The starting design is an antibody Fv set against a TIGR04076 family protein from the TACK group.

Target: MYKVKATVVKMEGKCPYHKKGDYIEVEDDLLTIPDGKKVCIWSLSSLLPFLSAVQRKHDEPSDWLSDVDYIQCPDSSVEVLWEIKKTPV

Starting design: VH: QVQLVQSGAEVKKPGSSVKVSCKASGGTSRYYTISWVRQAPGQGLEWMGGIESYKGKINYAQKFQGRVTITADESTSTAYMELSSLRSEDTAVYYCARTDFNGSMGSFWGQGTLVTVSS VL: DIVMTQSPDSLAVSLGERATINCKSSQSQYDDYYYDYDIAWYQQKPGQPPKLLIYWDDHRLSGVPDRFSGSGSGTDFTLTISSLQAEDVAVYYCQQEYNGYYTFGQGTKVEIK

The predicted pose of the binder on its target:
Amino acid sequence: MYKVKATVVKMEGKCPYHKKGDYIEVEDDLLTIPDGKKVCIWSLSSLLPFLSAVQRKHDEPSDWLSDVDYIQCPDSSVEVLWEIKKTPV
Amino acid sequence: QVQLVQSGAEVKKPGSSVKVSCKASGGTSRYYTISWVRQAPGQGLEWMGGIESYKGKINYAQKFQGRVTITADESTSTAYMELSSLRSEDTAVYYCARTDFNGSMGSFWGQGTLVTVSS
Amino acid sequence: DIVMTQSPDSLAVSLGERATINCKSSQSQYDDYYYDYDIAWYQQKPGQPPKLLIYWDDHRLSGVPDRFSGSGSGTDFTLTISSLQAEDVAVYYCQQEYNGYYTFGQGTKVEIK
């Protein structure tokens, strides 16, 4: 099992909600957002399909989930890029 | 740890071109940037341009647009910066600088390449 | 292009005292809905390449002493050295990034008074 940290590392144009360095964490299927911080629901929608799954080890050679390092916000006008970092627990 | 090794010092005549190489060793980040930064004797830092790995986008500072060309060869992990129509005020140390994003920020600089433009 | 202006050009501070370096972006149009600036701070000693201290406005690079801190908003940013040490004598540069374009400030020389 992994602790997962998603961090904004790049964006194109101007995002009304995020800046580089904003992050969220997932451990034991629980999402944690730093105290007093908010997460754009559009960015979160792109992250949610993957966050629970990437906590688990993927041993099958063809499993693309082992290679998910970056997830992009669906808002094409800004293209916020989230880095996915996994650390063993 | 990433290491950047640049090509050696060069002496050039006005009107010619110079091409500086920057070879990276180490590093596993899939998202990184390579910047070219120069520093004339006794002067500050000047960003010339850069390339980023995510979309392969190349950007040039407006001052150098039309004179500078940045390329990269992924098979050899080497980036290049070529500056044309050299003038005496182009005499400087030229740095390559790499920024990696792989769970933590990494910042790495080459040793610098002295380019001297003299008649 | 964005111009980054540092102040002061040079600064003399007694050992153990606070040093403050300011950096201002020429981008005078501030939009409260967008937080898209990326400010970094570099230290450079004679004969050496620059060394990154602070990135993403206020994030300290691993291994950088915690007496270095970055702050600011809009077009105005600050590097603070809370208790100046002898090894902190250097030239300091701010740098802004926007959409893959970078601009350095002119530099601030920090000396011991």
């Amino acid at each position: 099992m992994y602790k997962v940290k998603a961090t904004v590392v790049k964006m194109e144009g101007k995002c009304p909600y995020h800046k580089k360095g904003d992050y969220i964490e997932v451990e034991d299927d629980l999402l944690t957002i730093p105290d007093g911080k908010k997460v754009c629901i559009w960015s979160l929608s792109s992250l949610l399909p993957f966050l629970s799954a990437v906590q688990r080890k993927h041993d099958e050679p063809s499993d693309w989930l082992s290679d998910v390092d970056y997830i992009q916000c669906p808002d094409s006008s800004v293209e916020v890029l989230w880095e996915i970092k996994k650390t063993p627990v | 740890q990433v290491q950047l090794v640049q090509s050696g010092a060069e002496v050039k005549k006005p009107g010619s071109s110079v091409k500086v190489s920057c070879k990276a060793s180490g590093g596993t980040s899939r998202y990184y940037t390579i910047s070219w930064v120069r520093q004339a004797p006794g002067q500050g830092l000047e960003w010339m341009g850069g390339i980023e790995s995510y979309k392969g986008k190349i950007n040039y500072a407006q001052k150098f647009q039309g004179r500078v060309t940045i390329t990269a060869d992924e098979s050899t992990s080497t980036a290049y910066m070529e500056l044309s129509s050299l003038r005496s005020e182009d005499t400087a140390v030229y740095y390559c600088a790499r920024t990696d994003f792989n769970g933590s920020m990494g910042s790495f600089w080459g040793q610098g390449t002295l380019v001297t433009v003299s008649s | 292009d964005i111009v980054m202006t540092q102040s002061p050009d040079s600064l003399a501070v007694s050992l153990g005292e606070r040093a403050t370096i300011n950096c201002k972006s020429s981008q005078s149009q501030y939009d409260d809905y967008y937080y898209d600036y990326d400010i970094a701070w570099y230290q450079q000693k004679p004969g050496q390449p620059p060394k990154l201290l602070i990135y993403w406005d206020d994030h300290r690079l691993s291994g950088v002493p915690d007496r270095f801190s970055g702050s600011g908003s809009g077009t105005d940013f600050t590097l603070t050295i809370s208790s100046l040490q002898a090894e902190d004598v250097a030239v300091y540069y701010c740098q802004q990034e926007y959409n893959g374009y970078y601009t350095f400030g002119q530099g601030t020389k920090v000396e011991i008074k």

Binder residues carry H: (heavy) or L: (light), target residues have no prefix, and numbering is sequential along each chain. Every structure and outcome here is computed, with nothing measured.

The heavy chain lies mainly across the target's strands. H:Tyr31 rests on Val9, Lys10 and Tyr70, H:Tyr54 meets Gln72 and Leu81, and the CDR-H3 backbone hydrogen-bonds to Tyr70 and Glu83. H:Arg30, H:Lys55 and H:Lys57 form salt bridges with Asp69, Glu79 and Glu12, respectively. The light chain covers the loop residues around Lys14 and Lys20, while L:Trp56 also reaches Thr7 and Val9.

## Variant 1

Should H:S107A bind worse than the starting design?

Prediction: Yes, worse. H:Ser107 in CDR-H3 has no lasting target contact, yet the alanine variant cannot be placed reliably. The hydroxyl may support the loop's shape. The starting design stays.

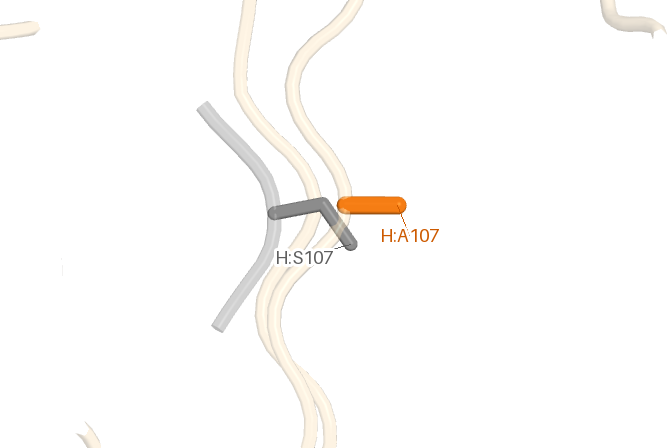
H:S107A, with the old side chain gray and the new orange; target residues, blue in close-ups, are too distant to appear. Only one of the repeated predictions is pictured each time, with dashes for its possible hydrogen bonds; the text follows the consensus of the predictions, so the two can differ.

## Variant 2

Does L:D32A with L:Y34R help, hurt, or neither?

Prediction: It helps, and both substitutions are kept. In CDR-L1, position 32 stays off the target, while L:Arg34 only grazes Lys14 where tyrosine covered Lys14, Cys15 and Pro16. Elsewhere, H:Glu52 gains a salt bridge to Lys10 and H:Lys55 settles against Glu79, so the benefit may come from a shifted fit.

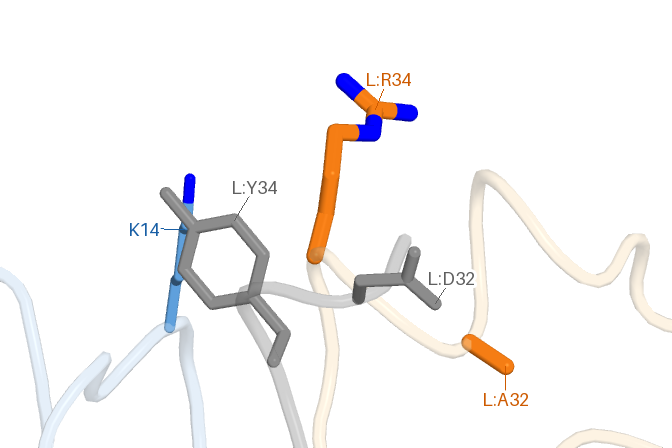
L:Y34R and L:D32A near Lys14, with the old binder overlaid on the new pose.

## Variant 3

Is H:R30E with L:D36P favourable for binding?

Prediction: No, strongly unfavourable, with no dependable pose. H:Arg30 in CDR-H1 pairs with Asp69, which glutamate would probably repel. L:Asp36 touches the target only lightly, but proline could distort CDR-L1. Either may be responsible.

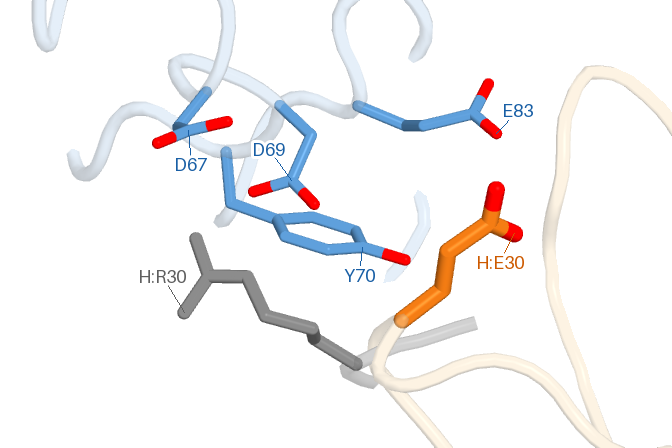
H:R30E overlaid on the earlier pose, near Asp67, Asp69, Tyr70 and Glu83.

## Variant 4

Is H:R30H with L:D36Y an improvement over the best design so far?

Prediction: No, a step backward. H:His30 hydrogen-bonds to Glu83 but gives up the Asp69 salt bridge, plausibly because histidine is shorter and mostly neutral. L:Tyr36 loses the aspartate's faint contacts, and H:Gly103 loses its backbone bond to Glu83.

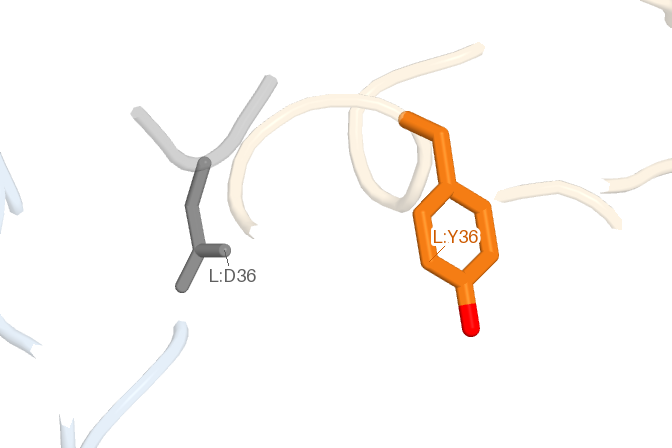
L:D36Y, with the old binder overlaid on the new pose and no target residue nearby.

## Variant 5

What is the expected effect of H:Y54R with L:R34Y?

Prediction: Greatly diminished binding. Arginine in CDR-H2 loses the Gln72 hydrogen bond and most of the Leu81 packing. Light position 34 skims Lys14 either way, which suggests that losing the ring and hydroxyl of H:Tyr54 matters, although the reversion may contribute.

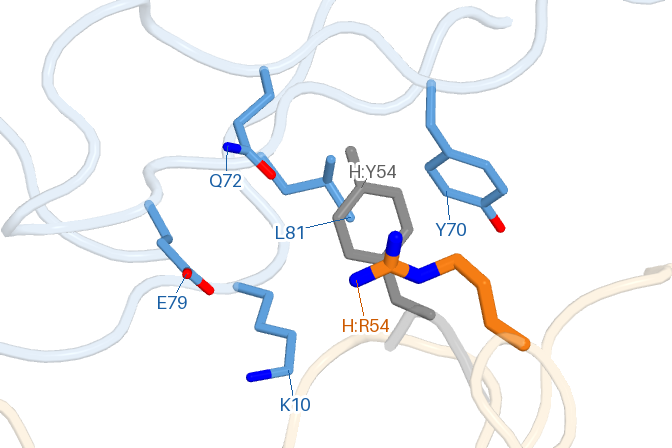
H:Y54R among Lys10, Tyr70, Gln72, Glu79 and Leu81.

## Variant 6

Should the variant combining H:R30I, H:K57I, H:N102M and H:G103M bind worse?

Prediction: Yes, far worse, and its placement is uncertain. The replaced residues supply salt bridges to Asp69 and Glu12 and hydrogen bonds to Glu83 and Lys85. Hydrophobic side chains probably suit these charged partners poorly.

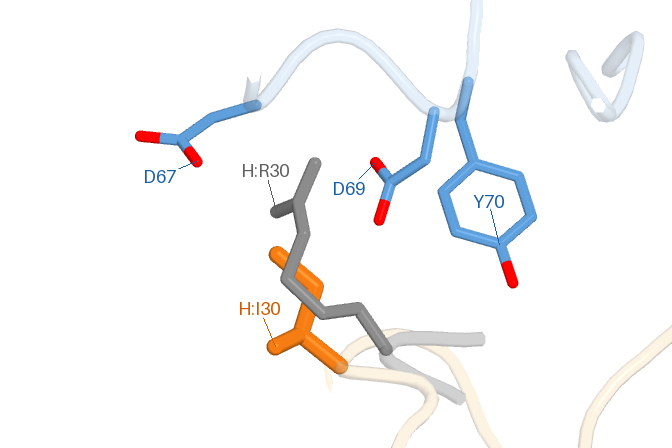
H:R30I overlaid on the earlier pose, near Asp67, Asp69 and Tyr70.

## Variant 7

Do H:M105D, L:Y33D, L:N99D and L:G100D together help, hurt, or neither?

Prediction: They help, and all four carry forward. H:Asp105 pairs with Lys85, where methionine made no contact, and L:Asp100 in CDR-L3 pairs with Lys10. L:Asp33 brushes Lys14, and CDR-H3 gains packing as H:Tyr31 loses some. The gains apparently outweigh losing the L:Asn99 bond to Gly13 and placing acids near Glu12 and Glu83.

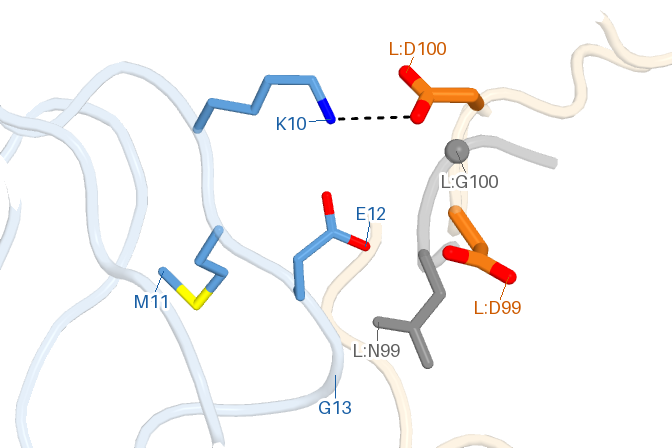
L:N99D and L:G100D beside Lys10, Met11, Glu12 and Gly13.

## Variant 8

Is H:E52D a favourable change?

Prediction: Yes, favourable, and it is kept. H:Glu52 in CDR-H2 no longer holds a steady contact, and aspartate makes none. However, H:Arg30 gains packing against Tyr70, and H:Tyr31 against Leu81. The shorter acid may let neighbouring CDR-H1 settle better.

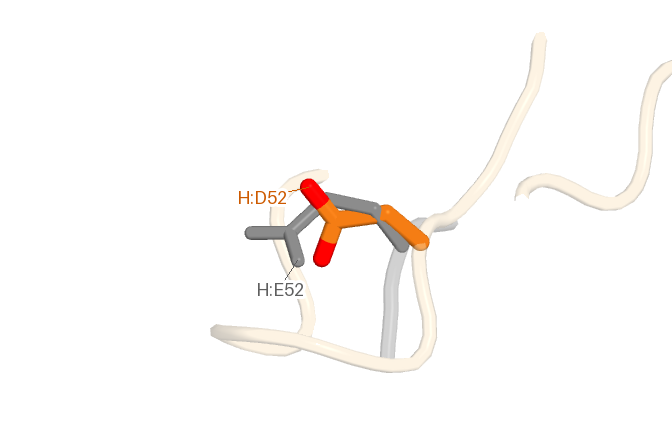
H:E52D, with no target residue close enough to show.

## Variant 9

Does H:F101Y with L:D36I improve on the best design so far?

Prediction: No, a large step backward. H:Tyr101 in CDR-H3 retains Val9 and Lys10 and adds Leu81. L:Ile36 leans on Lys19, abandoning Met11 and a backbone hydrogen bond with Gly13, and the new CDR-H1 packing disappears. Branched isoleucine may reshape CDR-L1, but neither substitution is tested alone.

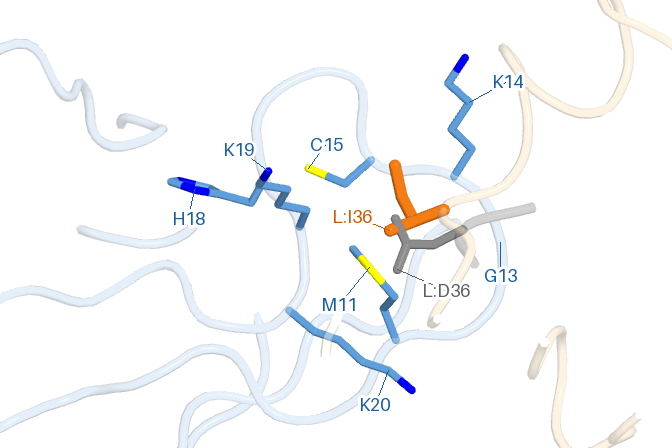
L:D36I near Met11, Gly13, Lys14, Lys19 and Lys20.

## Variant 10

What effect should L:Y30D have on binding?

Prediction: Essentially none. Neither residue at this CDR-L1 position engages the target, so the added charge presumably finds no partner. Tyrosine stays.

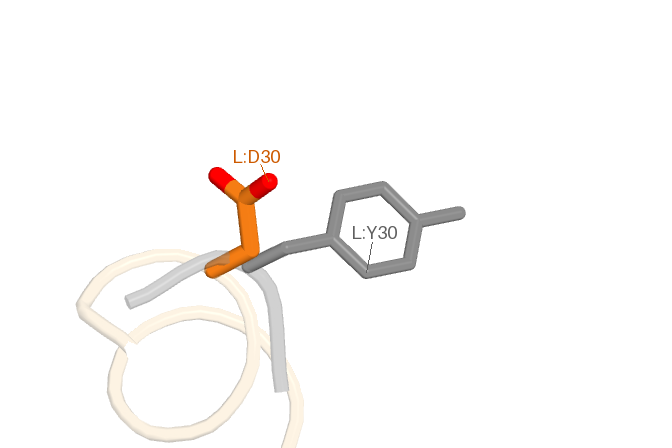
L:Y30D, with no target residue in range.

## Variant 11

Should L:R34G with L:Y37W bind worse than the best design so far?

Prediction: Yes, worse. L:Arg34 by now shares a backbone hydrogen bond with Lys14, which glycine loses, and L:Trp37 loses tyrosine's slight touch on Lys19. Backbone bonds from L:Ala32 and L:Asp36 also vanish. Glycine's flexibility or tryptophan's bulk may unsettle the whole loop.

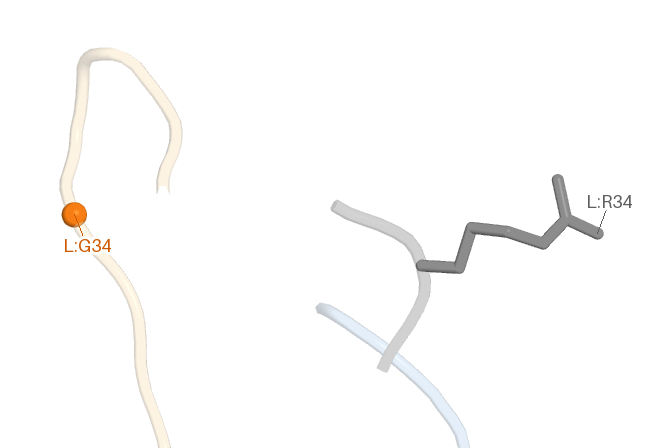
L:R34G, with the old binder overlaid on the new pose and no target residue nearby.

## Variant 12

Does L:D33Y with L:D100G help, hurt, or neither?

Prediction: It hurts. Position 33 grazes Lys14 either way, but glycine removes the Lys10 salt bridge, and L:Ala32 loses its bond to Lys14. This suggests that L:Asp100 is worth its proximity to Glu12, though the two reversions are not separated.

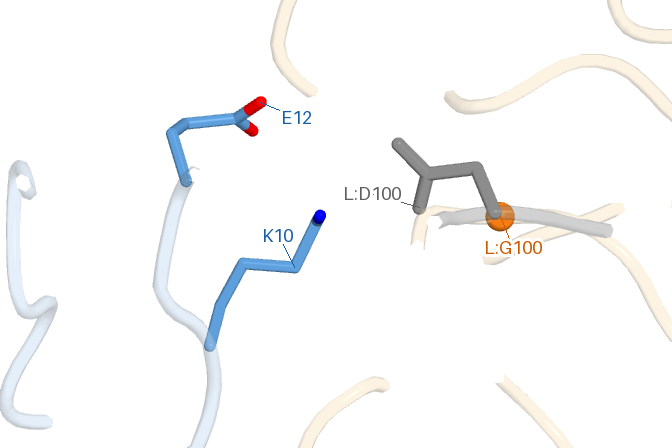
L:D100G beside Lys10 and Glu12.

## Variant 13

Is H:R30Y with H:F101V favourable?

Prediction: No, highly unfavourable. H:Tyr30 lies against Glu83 and Lys85 instead of pairing with Asp69, while H:Val101 loses Val9 and Lys10. The salt bridge from H:Lys55 to Glu79 also breaks. Removing both a charge and an aromatic ring probably shifts the heavy chain's footing.

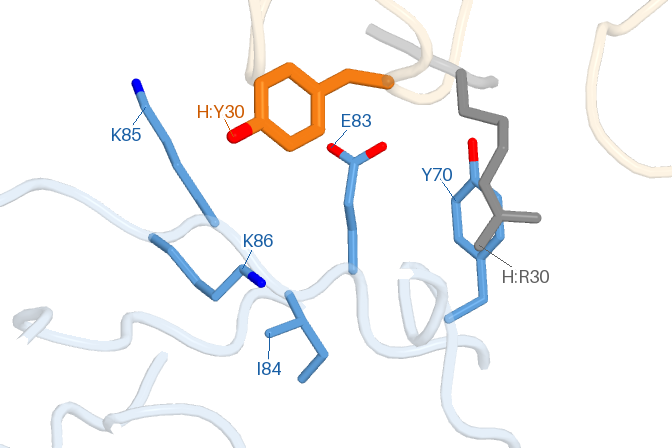
H:R30Y near Tyr70, Glu83 and Lys85, with the old binder overlaid on the new pose.

## Variant 14

Is H:N102F an improvement?

Prediction: No, a major setback. H:Asn102 in CDR-H3 nestles against Val9 and Glu83 and hydrogen-bonds to the latter. Phenylalanine keeps only the Glu83 packing. As the sole substitution, it points to a preference for a compact polar side chain here.

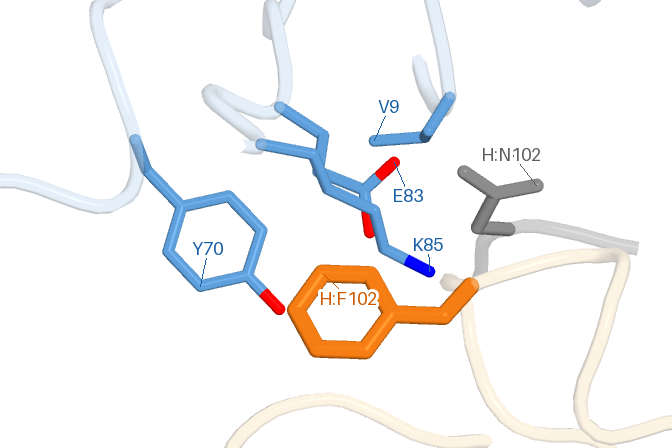
H:N102F among Val9, Tyr70, Glu83 and Lys85.

## Variant 15

What is the expected effect of H:F101W with H:N102I?

Prediction: Much weaker binding. H:Trp101 meets Lys10 and Leu81, and H:Ile102 meets Glu83 and Lys85, but both leave Val9 and the Glu83 hydrogen bond goes. This again fits a polar preference at 102, although tryptophan may also be too large.

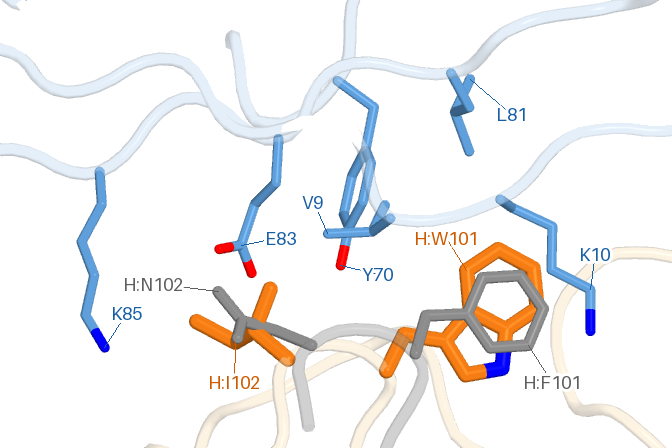
H:F101W and H:N102I among Val9, Lys10, Leu81, Glu83 and Lys85.

## Variant 16

Should H:D100Y with H:G103P bind worse than the best design so far?

Prediction: No, it should bind better, and both are kept. At this stage neither CDR-H3 position holds a steady contact, before or after substitution. H:Arg30 gains packing on Asp69 and Glu83 and a salt bridge to Glu83, while leaving Tyr70. The effect seems indirect, perhaps through a stiffer loop or one less negative charge.

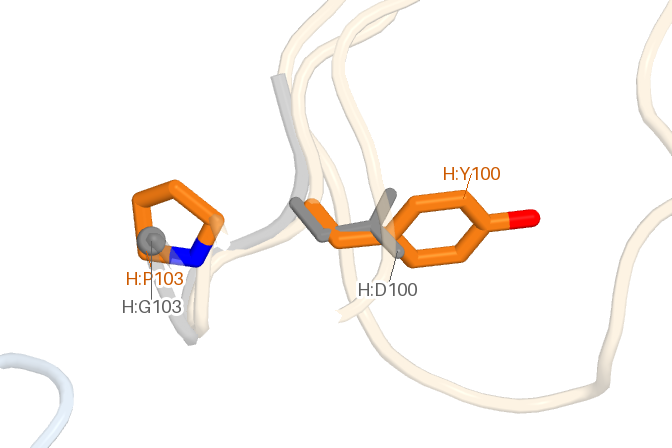
H:D100Y and H:G103P, with no target residue close enough to show.

## What the target wants

Variant 16 is the best overall and is predicted to bind far better than the start, with a confidently modelled interface. It carries H:E52D, H:D100Y, H:G103P, H:M105D, L:D32A, L:Y33D, L:Y34R, L:N99D and L:G100D.

Final design: VH: QVQLVQSGAEVKKPGSSVKVSCKASGGTSRYYTISWVRQAPGQGLEWMGGIDSYKGKINYAQKFQGRVTITADESTSTAYMELSSLRSEDTAVYYCARTYFNPSDGSFWGQGTLVTVSS VL: DIVMTQSPDSLAVSLGERATINCKSSQSQYDADRYDYDIAWYQQKPGQPPKLLIYWDDHRLSGVPDRFSGSGSGTDFTLTISSLQAEDVAVYYCQQEYDDYYTFGQGTKVEIK

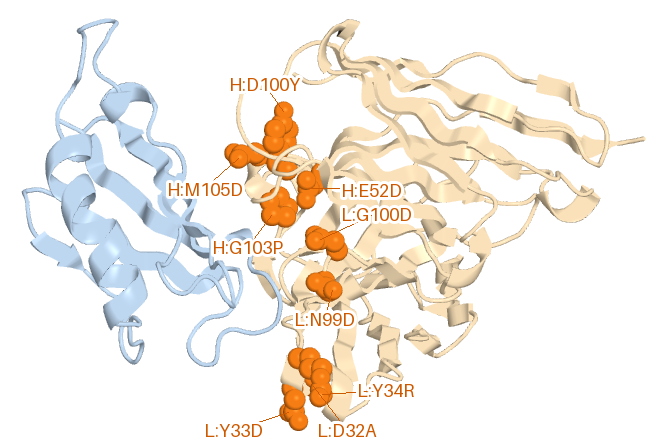
The final complex, with the target pale blue, the binder pale orange and side chains changed from the start as orange spheres.

The predictions favour aromatic packing on the strands, surrounded by matched charges. H:Phe101 covers Val9, Lys10 and Leu81, supported by H:Tyr31, H:Tyr54 and L:Trp56. Compact, polar H:Asn102 suits Glu83. Positive side chains fit at heavy positions 30 (Asp69 and Glu83), 55 (Glu79) and 57 (Glu12). Acids fit at heavy 105 (Lys85) and at light 100 (Lys10), 57 (Lys19), and 38 and 97 (Lys20).

They also favour a CDR-L1 shape that lets L:Ala32, L:Arg34 and L:Asp36 make backbone bonds to Gly13 and Lys14. Behind the contacts, they prefer the shorter H:Asp52 and the pair H:Tyr100 and H:Pro103.

They argue most directly against a bulky hydrophobe at heavy 102 and alanine at heavy 107. Replacing H:Arg30, H:Tyr54, H:Phe101, L:Arg34 or L:Asp36 also looks best avoided, though that evidence comes only from combined substitutions.